The target is a DUF4245 domain-containing protein from Evansella.

Target sequence: MTFNQAVRELPFPVLLPDDLPEGWEIAETVYDEELLVVSYDTGDGGRIELVQDQNIQGLELYTLRNYIISGSTSQDLIESGITIQEFSDFIGELISFDEPVPTIQYTFVKKKNLFGSLENIPVYQVIGKEATLGDIRKFTERLEAVPQ

Starting binder sequence: ESRAERFLRALLREARVYLYEYGYSRDSRRFYIKVNRFLRRLFDEYRDAPEFDEEYLERRIEEEVERFMEENR

In silico complex, binder last:
Amino acid sequence: MTFNQAVRELPFPVLLPDDLPEGWEIAETVYDEELLVVSYDTGDGGRIELVQDQNIQGLELYTLRNYIISGSTSQDLIESGITIQEFSDFIGELISFDEPVPTIQYTFVKKKNLFGSLENIPVYQVIGKEATLGDIRKFTERLEAVPQ
Amino acid sequence: ESRAERFLRALLREARVYLYEYGYSRDSRRFYIKVNRFLRRLFDEYRDAPEFDEEYLERRIEEEVERFMEENR
Repeated sequence: MTFNQAVRELPFPVLLPDDLPEGWEIAETVYDEELLVVSYDTGDGGRIELVQDQNIQGLELYTLRNYIISGSTSQDLIESGITIQEFSDFIGELISFDEPVPTIQYTFVKKKNLFGSLENIPVYQVIGKEATLGDIRKFTERLEAVPQ
Repeated sequence: ESRAERFLRALLREARVYLYEYGYSRDSRRFYIKVNRFLRRLFDEYRDAPEFDEEYLERRIEEEVERFMEENR
């Protein structure tokens, strides 16, 4: 199976960046009939990993919808140290930890998908290792659906 | 989405954070894949449990996470 075949055959909309920020490059790819993971080296020694796997669980979809509608957040998220973050057409949850390596985990959906059935909507994840929130933002805002 | 499914999603979110932090020094791509597939299996297994008990579910998930970590040390 080739990369292009995997992209066409995956059972969810595949996102890839239109271009990369200057100095960034693809490091590795992993794919099969169920998932696609693309890793990038940033120009500053960080790593960004784009995880596309229909098995991603745990995102608080109703809370994210309510946030868009009213600006309300969840006390459970606040107590868990989770920040709701919007980037362009996406909304999701940011989790950060410093050990063993500074990491930002952004789990997200397309905003428009929150206003229909919440069964089986695509969920995506960007993980930055030794990368800044700015790195996560500029990467995520470049993501576009690929023709399948 | 039922109240049980919402509670389960919150438990699995906490487990994902913990497992990603715990296993970060490994080959993280393969570990993310393993974690995501493991958590999906747990969601599918427990979303349709015939009875809902938050304390039972929490303990069960913690036990599953501990076993997962032992199997993937």

All structures and binding effects described here are predicted by computation; none is a laboratory measurement.

## Step 1: Positions 39 and 47

Q: Are L to M at position 39 and R to F at position 47 of the binder gain-of-affinity replacements?

A: No, predicted affinity falls. Both sit in helix 2, where L39 grazes target Q57 and R47 forms a salt bridge with target E119. Phenylalanine cannot pair with that charge, a possible cost, but the variant has no reliable pose to inspect. The starting binder remains the parent sequence, the best design so far.

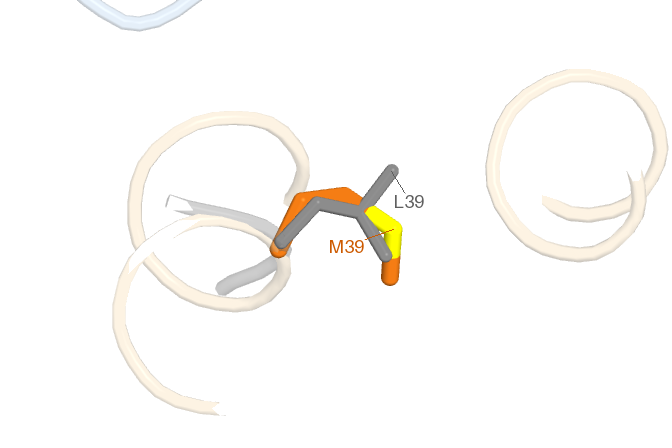
L to M at position 39, with the old side chain gray and the new one orange; target residues would be blue, but none is close enough to appear. Here and below, any dashes link polar atoms that lie close in one sampled model; the text goes by what most predictions agree on, which may be fewer bonds.

## Step 2: Positions 10 and 21

Q: What is the expected binding outcome of A to R at position 10 and E to K at position 21?

A: Probably improved binding. In helix 1, A10 hardly reaches target E60, whereas the longer R10 forms a salt bridge with target D76. K21 keeps the glutamate's packing against target F97, adds P100 and hydrogen-bonds to the E99 backbone. Binder Y22 also meets target P100, while binder Y24 loses its contacts. Positive charge plausibly suits these acidic surroundings. Both replacements enter the parent sequence.

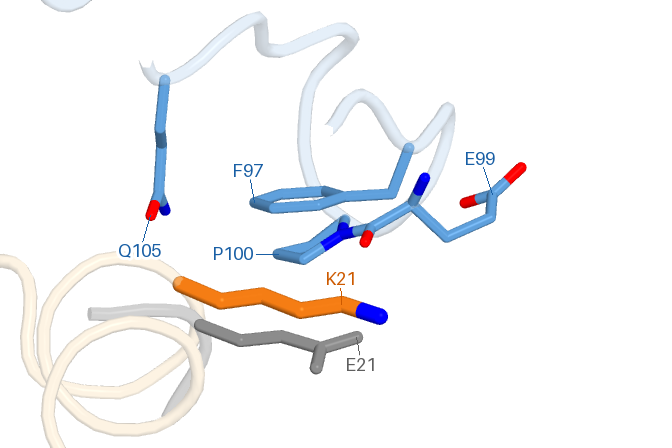
E to K at position 21, with target F97, E99, P100 and Q105.

## Step 3: Positions 21 and 35

Q: Are K to R at position 21 and V to M at position 35 expected to increase affinity for the target?

A: No; a decrease is expected. K21 lies against target F97 and P100, while V35, in helix 2, has no lasting target contact. Arginine preserves the charge and both replacements add bulk, but without a dependable pose the cause is unclear. Neither is kept.

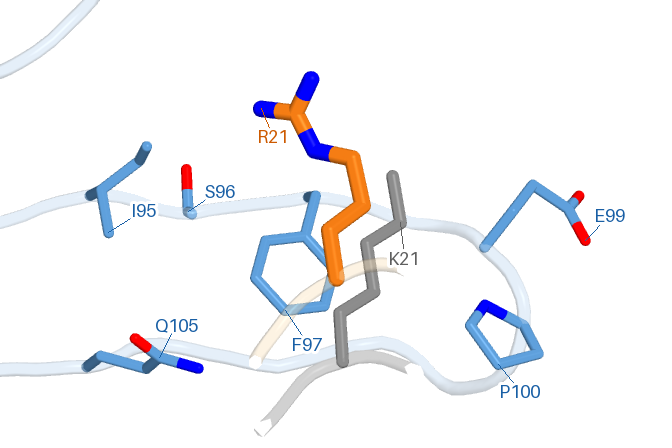
K to R at position 21, with target I95, F97, E99 and P100.

## Step 4: Positions 9 and 36

Q: If R to S at position 9 and N to Y at position 36 were adopted, would they be worth keeping?

A: No, predicted binding declines sharply. R9, in helix 1, only brushes target residues 57 to 59, while N36, in helix 2, rests against target N55 and I56. A tyrosine ring may crowd that loop, though no trustworthy pose emerges to show it. The parent sequence stands.

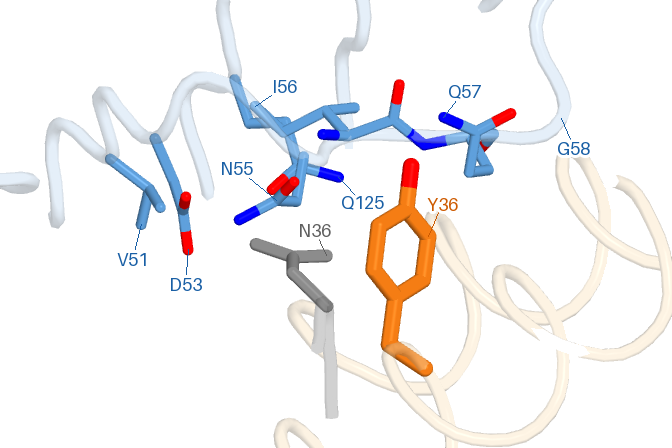
N to Y at position 36, laid onto the parent's pose, near target N55, I56 and Q57.

## Step 5: Positions 10 and 40

Q: With R to Y at position 10 and R to N at position 40, would the complex be more or less stable?

A: Less stable, by prediction. Y10 gives up the salt bridge to target D76 and only skims E60. In helix 2, N40 hydrogen-bonds to target N55 and Q57, where arginine packed. Binder K21, Y22 and N36 also lose contacts. The new bonds apparently cannot offset the losses, and the pair is dropped.

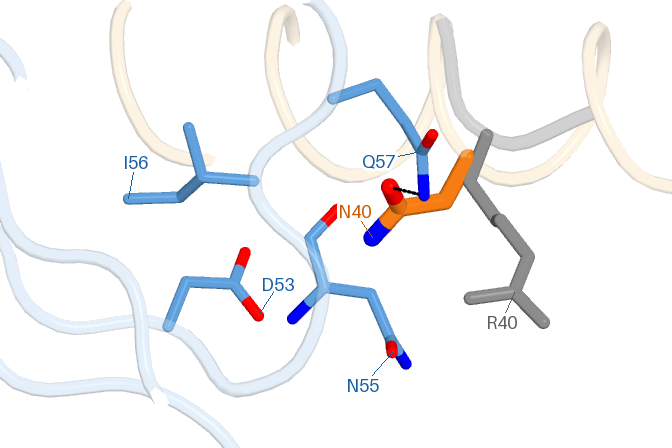
R to N at position 40, with target D53, N55, I56 and Q57.

## Step 6: Positions 28 and 29

Q: How would S to R at position 28 and R to N at position 29 change the interaction with the target?

A: They are predicted to weaken it greatly. Early in helix 2, S28 lightly touches target E49, while R29 forms salt bridges with target E28 and E49 and covers V30 and V37. Polar asparagine may suit those valines poorly, or R28 may be too large; the pose is too uncertain to tell. Both are discarded.

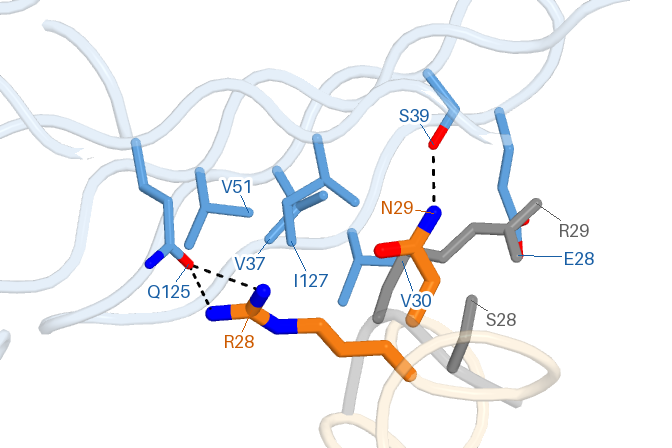
S to R at position 28 and R to N at position 29, with target E28, V30, V37 and S39.

## Step 7: Positions 17 and 30

Q: Are V to I at position 17 and R to H at position 30 gain-of-affinity replacements?

A: Yes, predicted affinity improves. In helix 1, V17 touches target I95, and I17 reaches I82 as well, plausibly filling this hydrophobic patch better. In helix 2, H30 lies against target V30 as arginine did. Binder L12, Y32 and I33 gain contacts, while binder R16 and K21 lose some. Both replacements join the parent sequence.

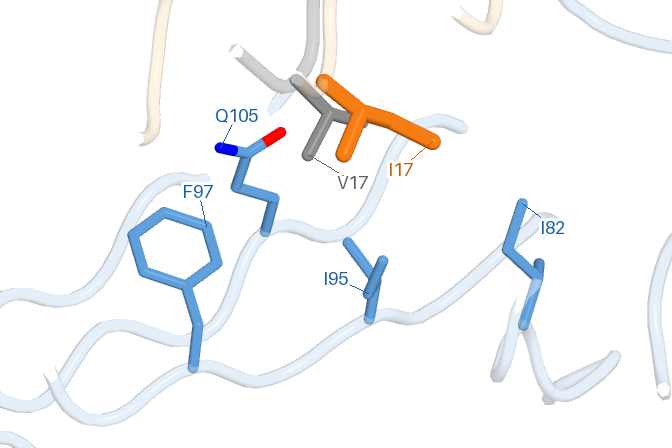
V to I at position 17, with target I82, I95, F97 and Q105.

## Step 8: Positions 20 and 43

Q: What is the expected binding outcome of Y to W at position 20 and F to M at position 43?

A: Probably much diminished binding. Y20, in helix 1, sits against target Q105, Q125 and I127 and hydrogen-bonds to Q125. F43, in helix 2, covers target Q57. Tryptophan is larger and lacks the hydroxyl, while methionine removes a ring. Either could matter, as the variant finds no convincing pose. Neither is adopted.

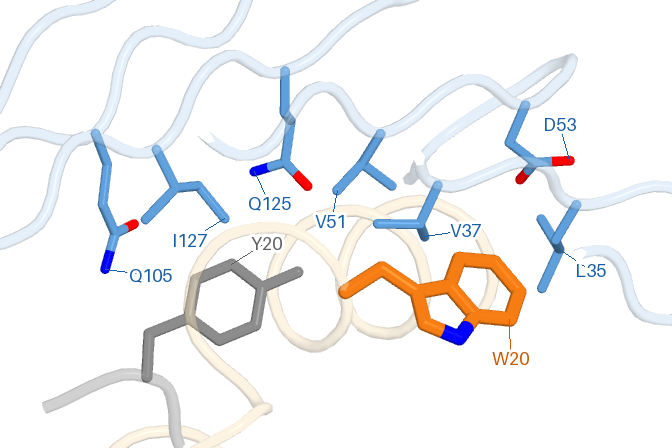
Y to W at position 20, laid onto the parent's pose, with target Q105, Q125 and I127.

## Step 9: Positions 13 and 40

Q: Are R to H at position 13 and R to G at position 40 expected to increase affinity?

A: No; a large decrease is expected. In helix 1, H13 hydrogen-bonds to target E93 but forfeits the arginine's salt bridge to E60 and packing on I82. G40 loses a salt bridge to target D53 and a hydrogen bond to the Q54 backbone. Losing two charge pairs probably hurts, and glycine may also loosen the helix. The parent sequence stays.

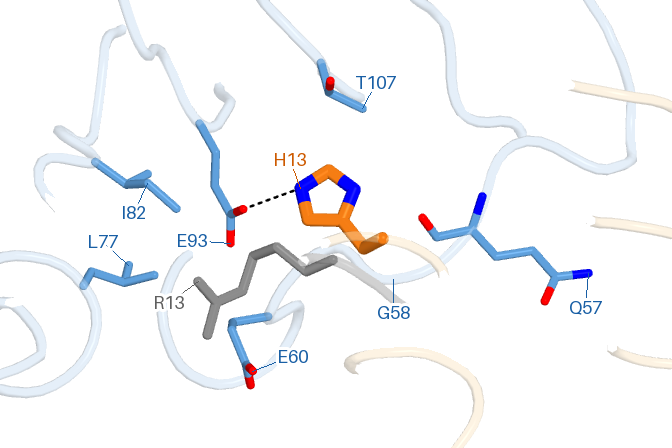
R to H at position 13, with target G58, E60, I82 and E93.

## Step 10: Positions 12 and 17

Q: Would L to F at position 12 and I to M at position 17 be worth keeping for binding purposes?

A: No, predicted binding drops steeply. In helix 1, L12 contacts target Q57, and I17 contacts target I82 and I95. Both replacements remain hydrophobic, which suggests that shape matters too, although no reliable pose locates the problem. They are left behind.

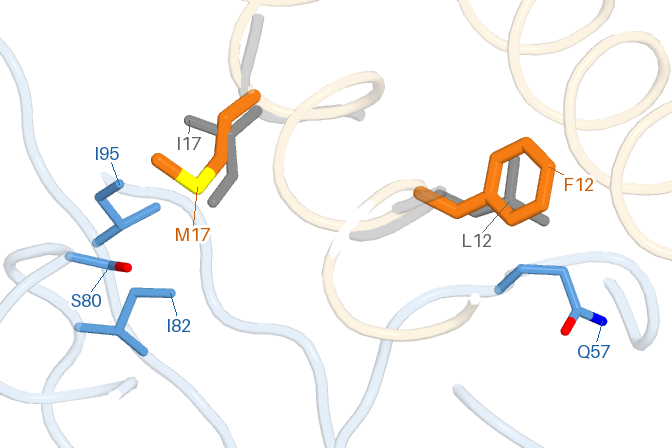
L to F at position 12 and I to M at position 17, with target Q57, I82 and I95.

## Step 11: Positions 29 and 40

Q: With R to I at position 29 and R to M at position 40, would the complex be more or less stable?

A: About equally stable, the prediction suggests. I29 loses salt bridges to target E28 and E49, but adds packing on V37 and removes a positive charge near target R47. M40 trades the salt bridge to target D53 for packing on N55 and Q57. Nonpolar contact seems able to compensate for charge here. The parent sequence is unchanged.

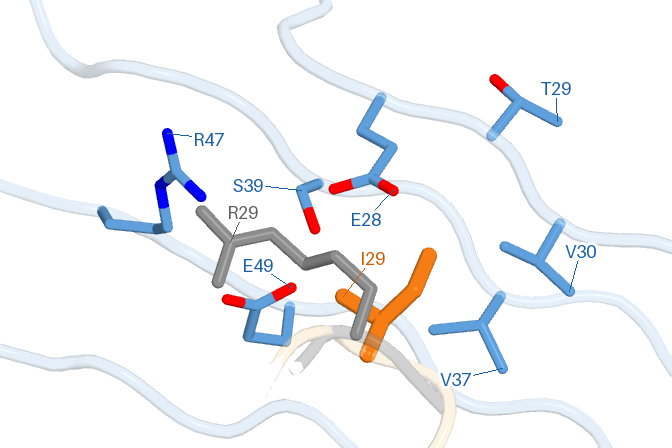
R to I at position 29, with target E28, V30, V37, R47 and E49.

## Step 12: Positions 10 and 12

Q: How would R to N at position 10 and L to A at position 12 change the interaction?

A: They would weaken the modelled interaction. A12 still touches target Q57, but the short, neutral N10 loses target D76 and finds no steady partner. Binder Y32 also loses contact with target E49 and I127. Together with step 5, this suggests that the D76 salt bridge is valuable, though neither step isolates it. The pair is dropped.

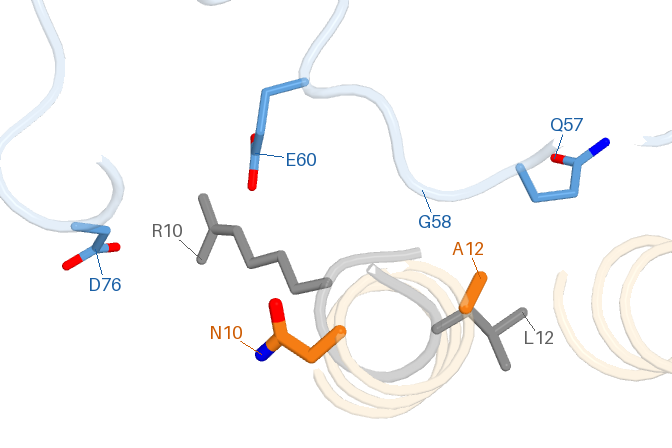
R to N at position 10 and L to A at position 12, with target Q57, E60 and D76.

## Step 13: Positions 12 and 16

Q: Are L to M at position 12 and R to V at position 16 gain-of-affinity replacements?

A: No, they reduce predicted affinity. M12 only grazes target Q57, where leucine packed. V16, also in helix 1, touches that residue but cannot reproduce the arginine's hydrogen bond to its backbone. Binder R9 and F43 lose their contacts with it too, so a looser hold on this loop is a likely cause. Neither replacement is kept.

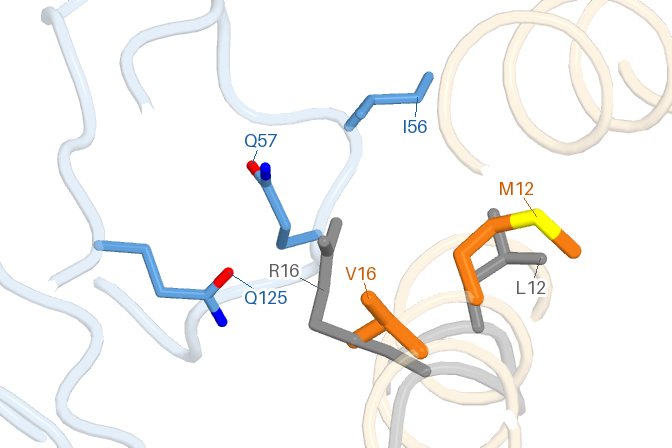
L to M at position 12 and R to V at position 16, with target I56, Q57 and Q125.

## Step 14: Positions 12 and 32

Q: What is the expected binding outcome of L to E at position 12 and Y to R at position 32?

A: Probably far weaker binding. Y32, in helix 2, hydrogen-bonds to target E49 and K129 and rests on V51 and I127. Arginine would put positive charge near that lysine, while E12 replaces a nonpolar contact with target Q57 with an acid. These are possible explanations only, since the pose is uncertain. The parent sequence stands.

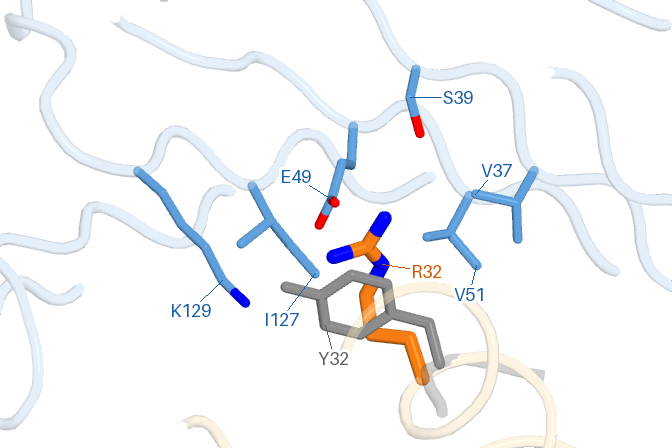
Y to R at position 32, laid onto the parent's pose, with target E49, V51, I127 and K129.

## Step 15: Positions 9 and 29

Q: Are R to Q at position 9 and R to P at position 29 expected to increase affinity?

A: Yes, an increase is expected. Q9 keeps a hydrogen bond to target Q57 and adds one to the G58 backbone. P29 gives up two salt bridges, but sits on target V30 and V37 and brings no charge near target R47. Proline is often tolerated in a helix's first turn, and as in step 11, a nonpolar residue seems acceptable here. Both enter the parent sequence, and the credit cannot be divided.

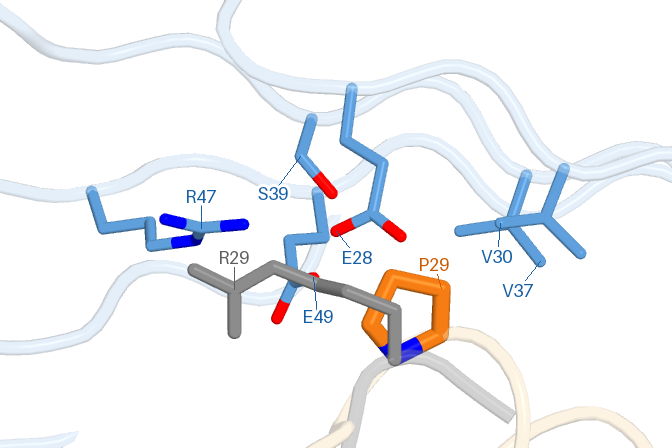
R to P at position 29, with target E28, V30, V37, R47 and E49.

## Step 16: Positions 1 and 20

Q: If E to M at position 1 and Y to M at position 20 were adopted, would they be worth keeping?

A: No, predicted binding declines greatly, and the binder takes a different pose. The terminal residue moves from target Y62 to Q57 and G58. M20 leaves the tyrosine's site at target Q105, Q125 and I127 for V30, Y31, D32 and L35. With step 8, this hints that Y20 helps set the orientation. Both are discarded.

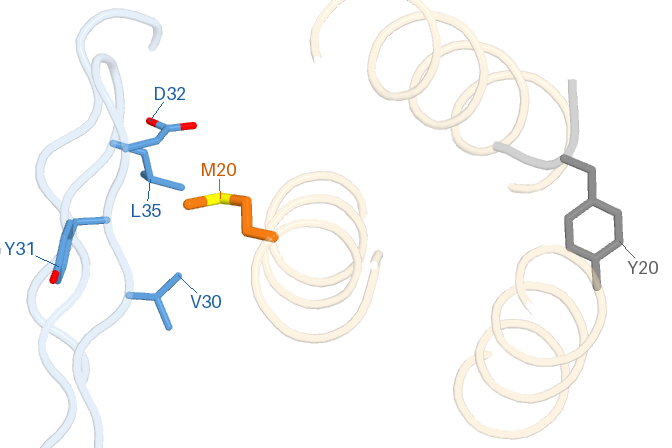
Y to M at position 20, with the old binder laid onto the new pose, beside target V30, Y31, D32 and L35.

## Step 17: Positions 25 and 30

Q: With S to A at position 25 and H to R at position 30, would the complex be more or less stable?

A: About equally stable in the model. Position 25, in the loop between the helices, has no persistent target contact either way. R30 keeps the packing on target V30 and adds a salt bridge to E28 without evident benefit. This hints that I17 contributed more than H30 in step 7. The parent sequence is retained.

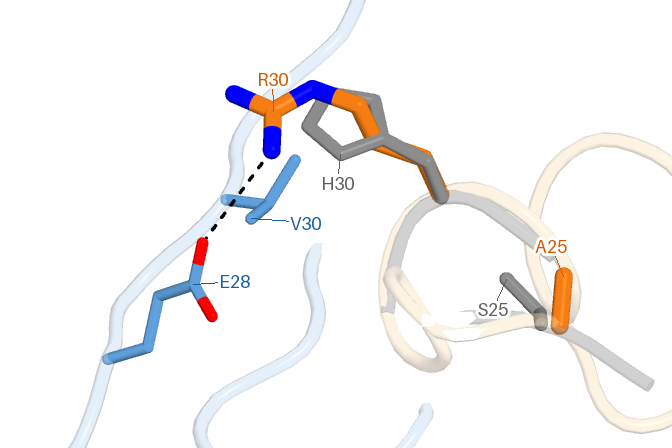
S to A at position 25 and H to R at position 30, with target E28 and V30.

## What this target wants

The best design comes from step 15 and carries Q9, R10, I17, K21, P29 and H30. Its modelled interface is confident, and its predicted binding is far better than the starting binder's.

Final binder sequence: ESRAERFLQRLLREARIYLYKYGYSRDSPHFYIKVNRFLRRLFDEYRDAPEFDEEYLERRIEEEVERFMEENR

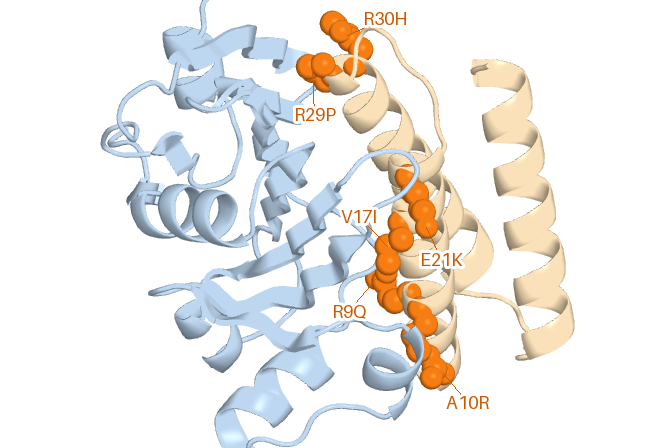
The final complex, with the target pale blue, the binder pale orange and side chains that differ from the start as orange spheres.

Because replacements come in pairs, single-position preferences are inferences. In helix 1, the predictions favor arginines at 10 and 13 facing target D76, E60 and E93, isoleucine at 17 against target I95, and lysine at 21 along target F97 and P100. They favor surrounding the target's Q57 loop with hydrogen bonds from binder Q9 and R16 and packing from binder L12, L39 and F43.

Against the target's strands, they favor tyrosines at 20 and 32, which combine ring packing with hydrogen bonds, and a compact nonpolar residue at 29 over target V30 and V37. Position 30 appears to accept histidine or arginine, and position 40 a long side chain such as arginine or methionine.

The predictions argue against replacing either tyrosine or L12, removing the charge at 10 or 13, shortening position 40, or adding bulk at 28 or 36. An extra salt bridge alone does not guarantee better predicted binding.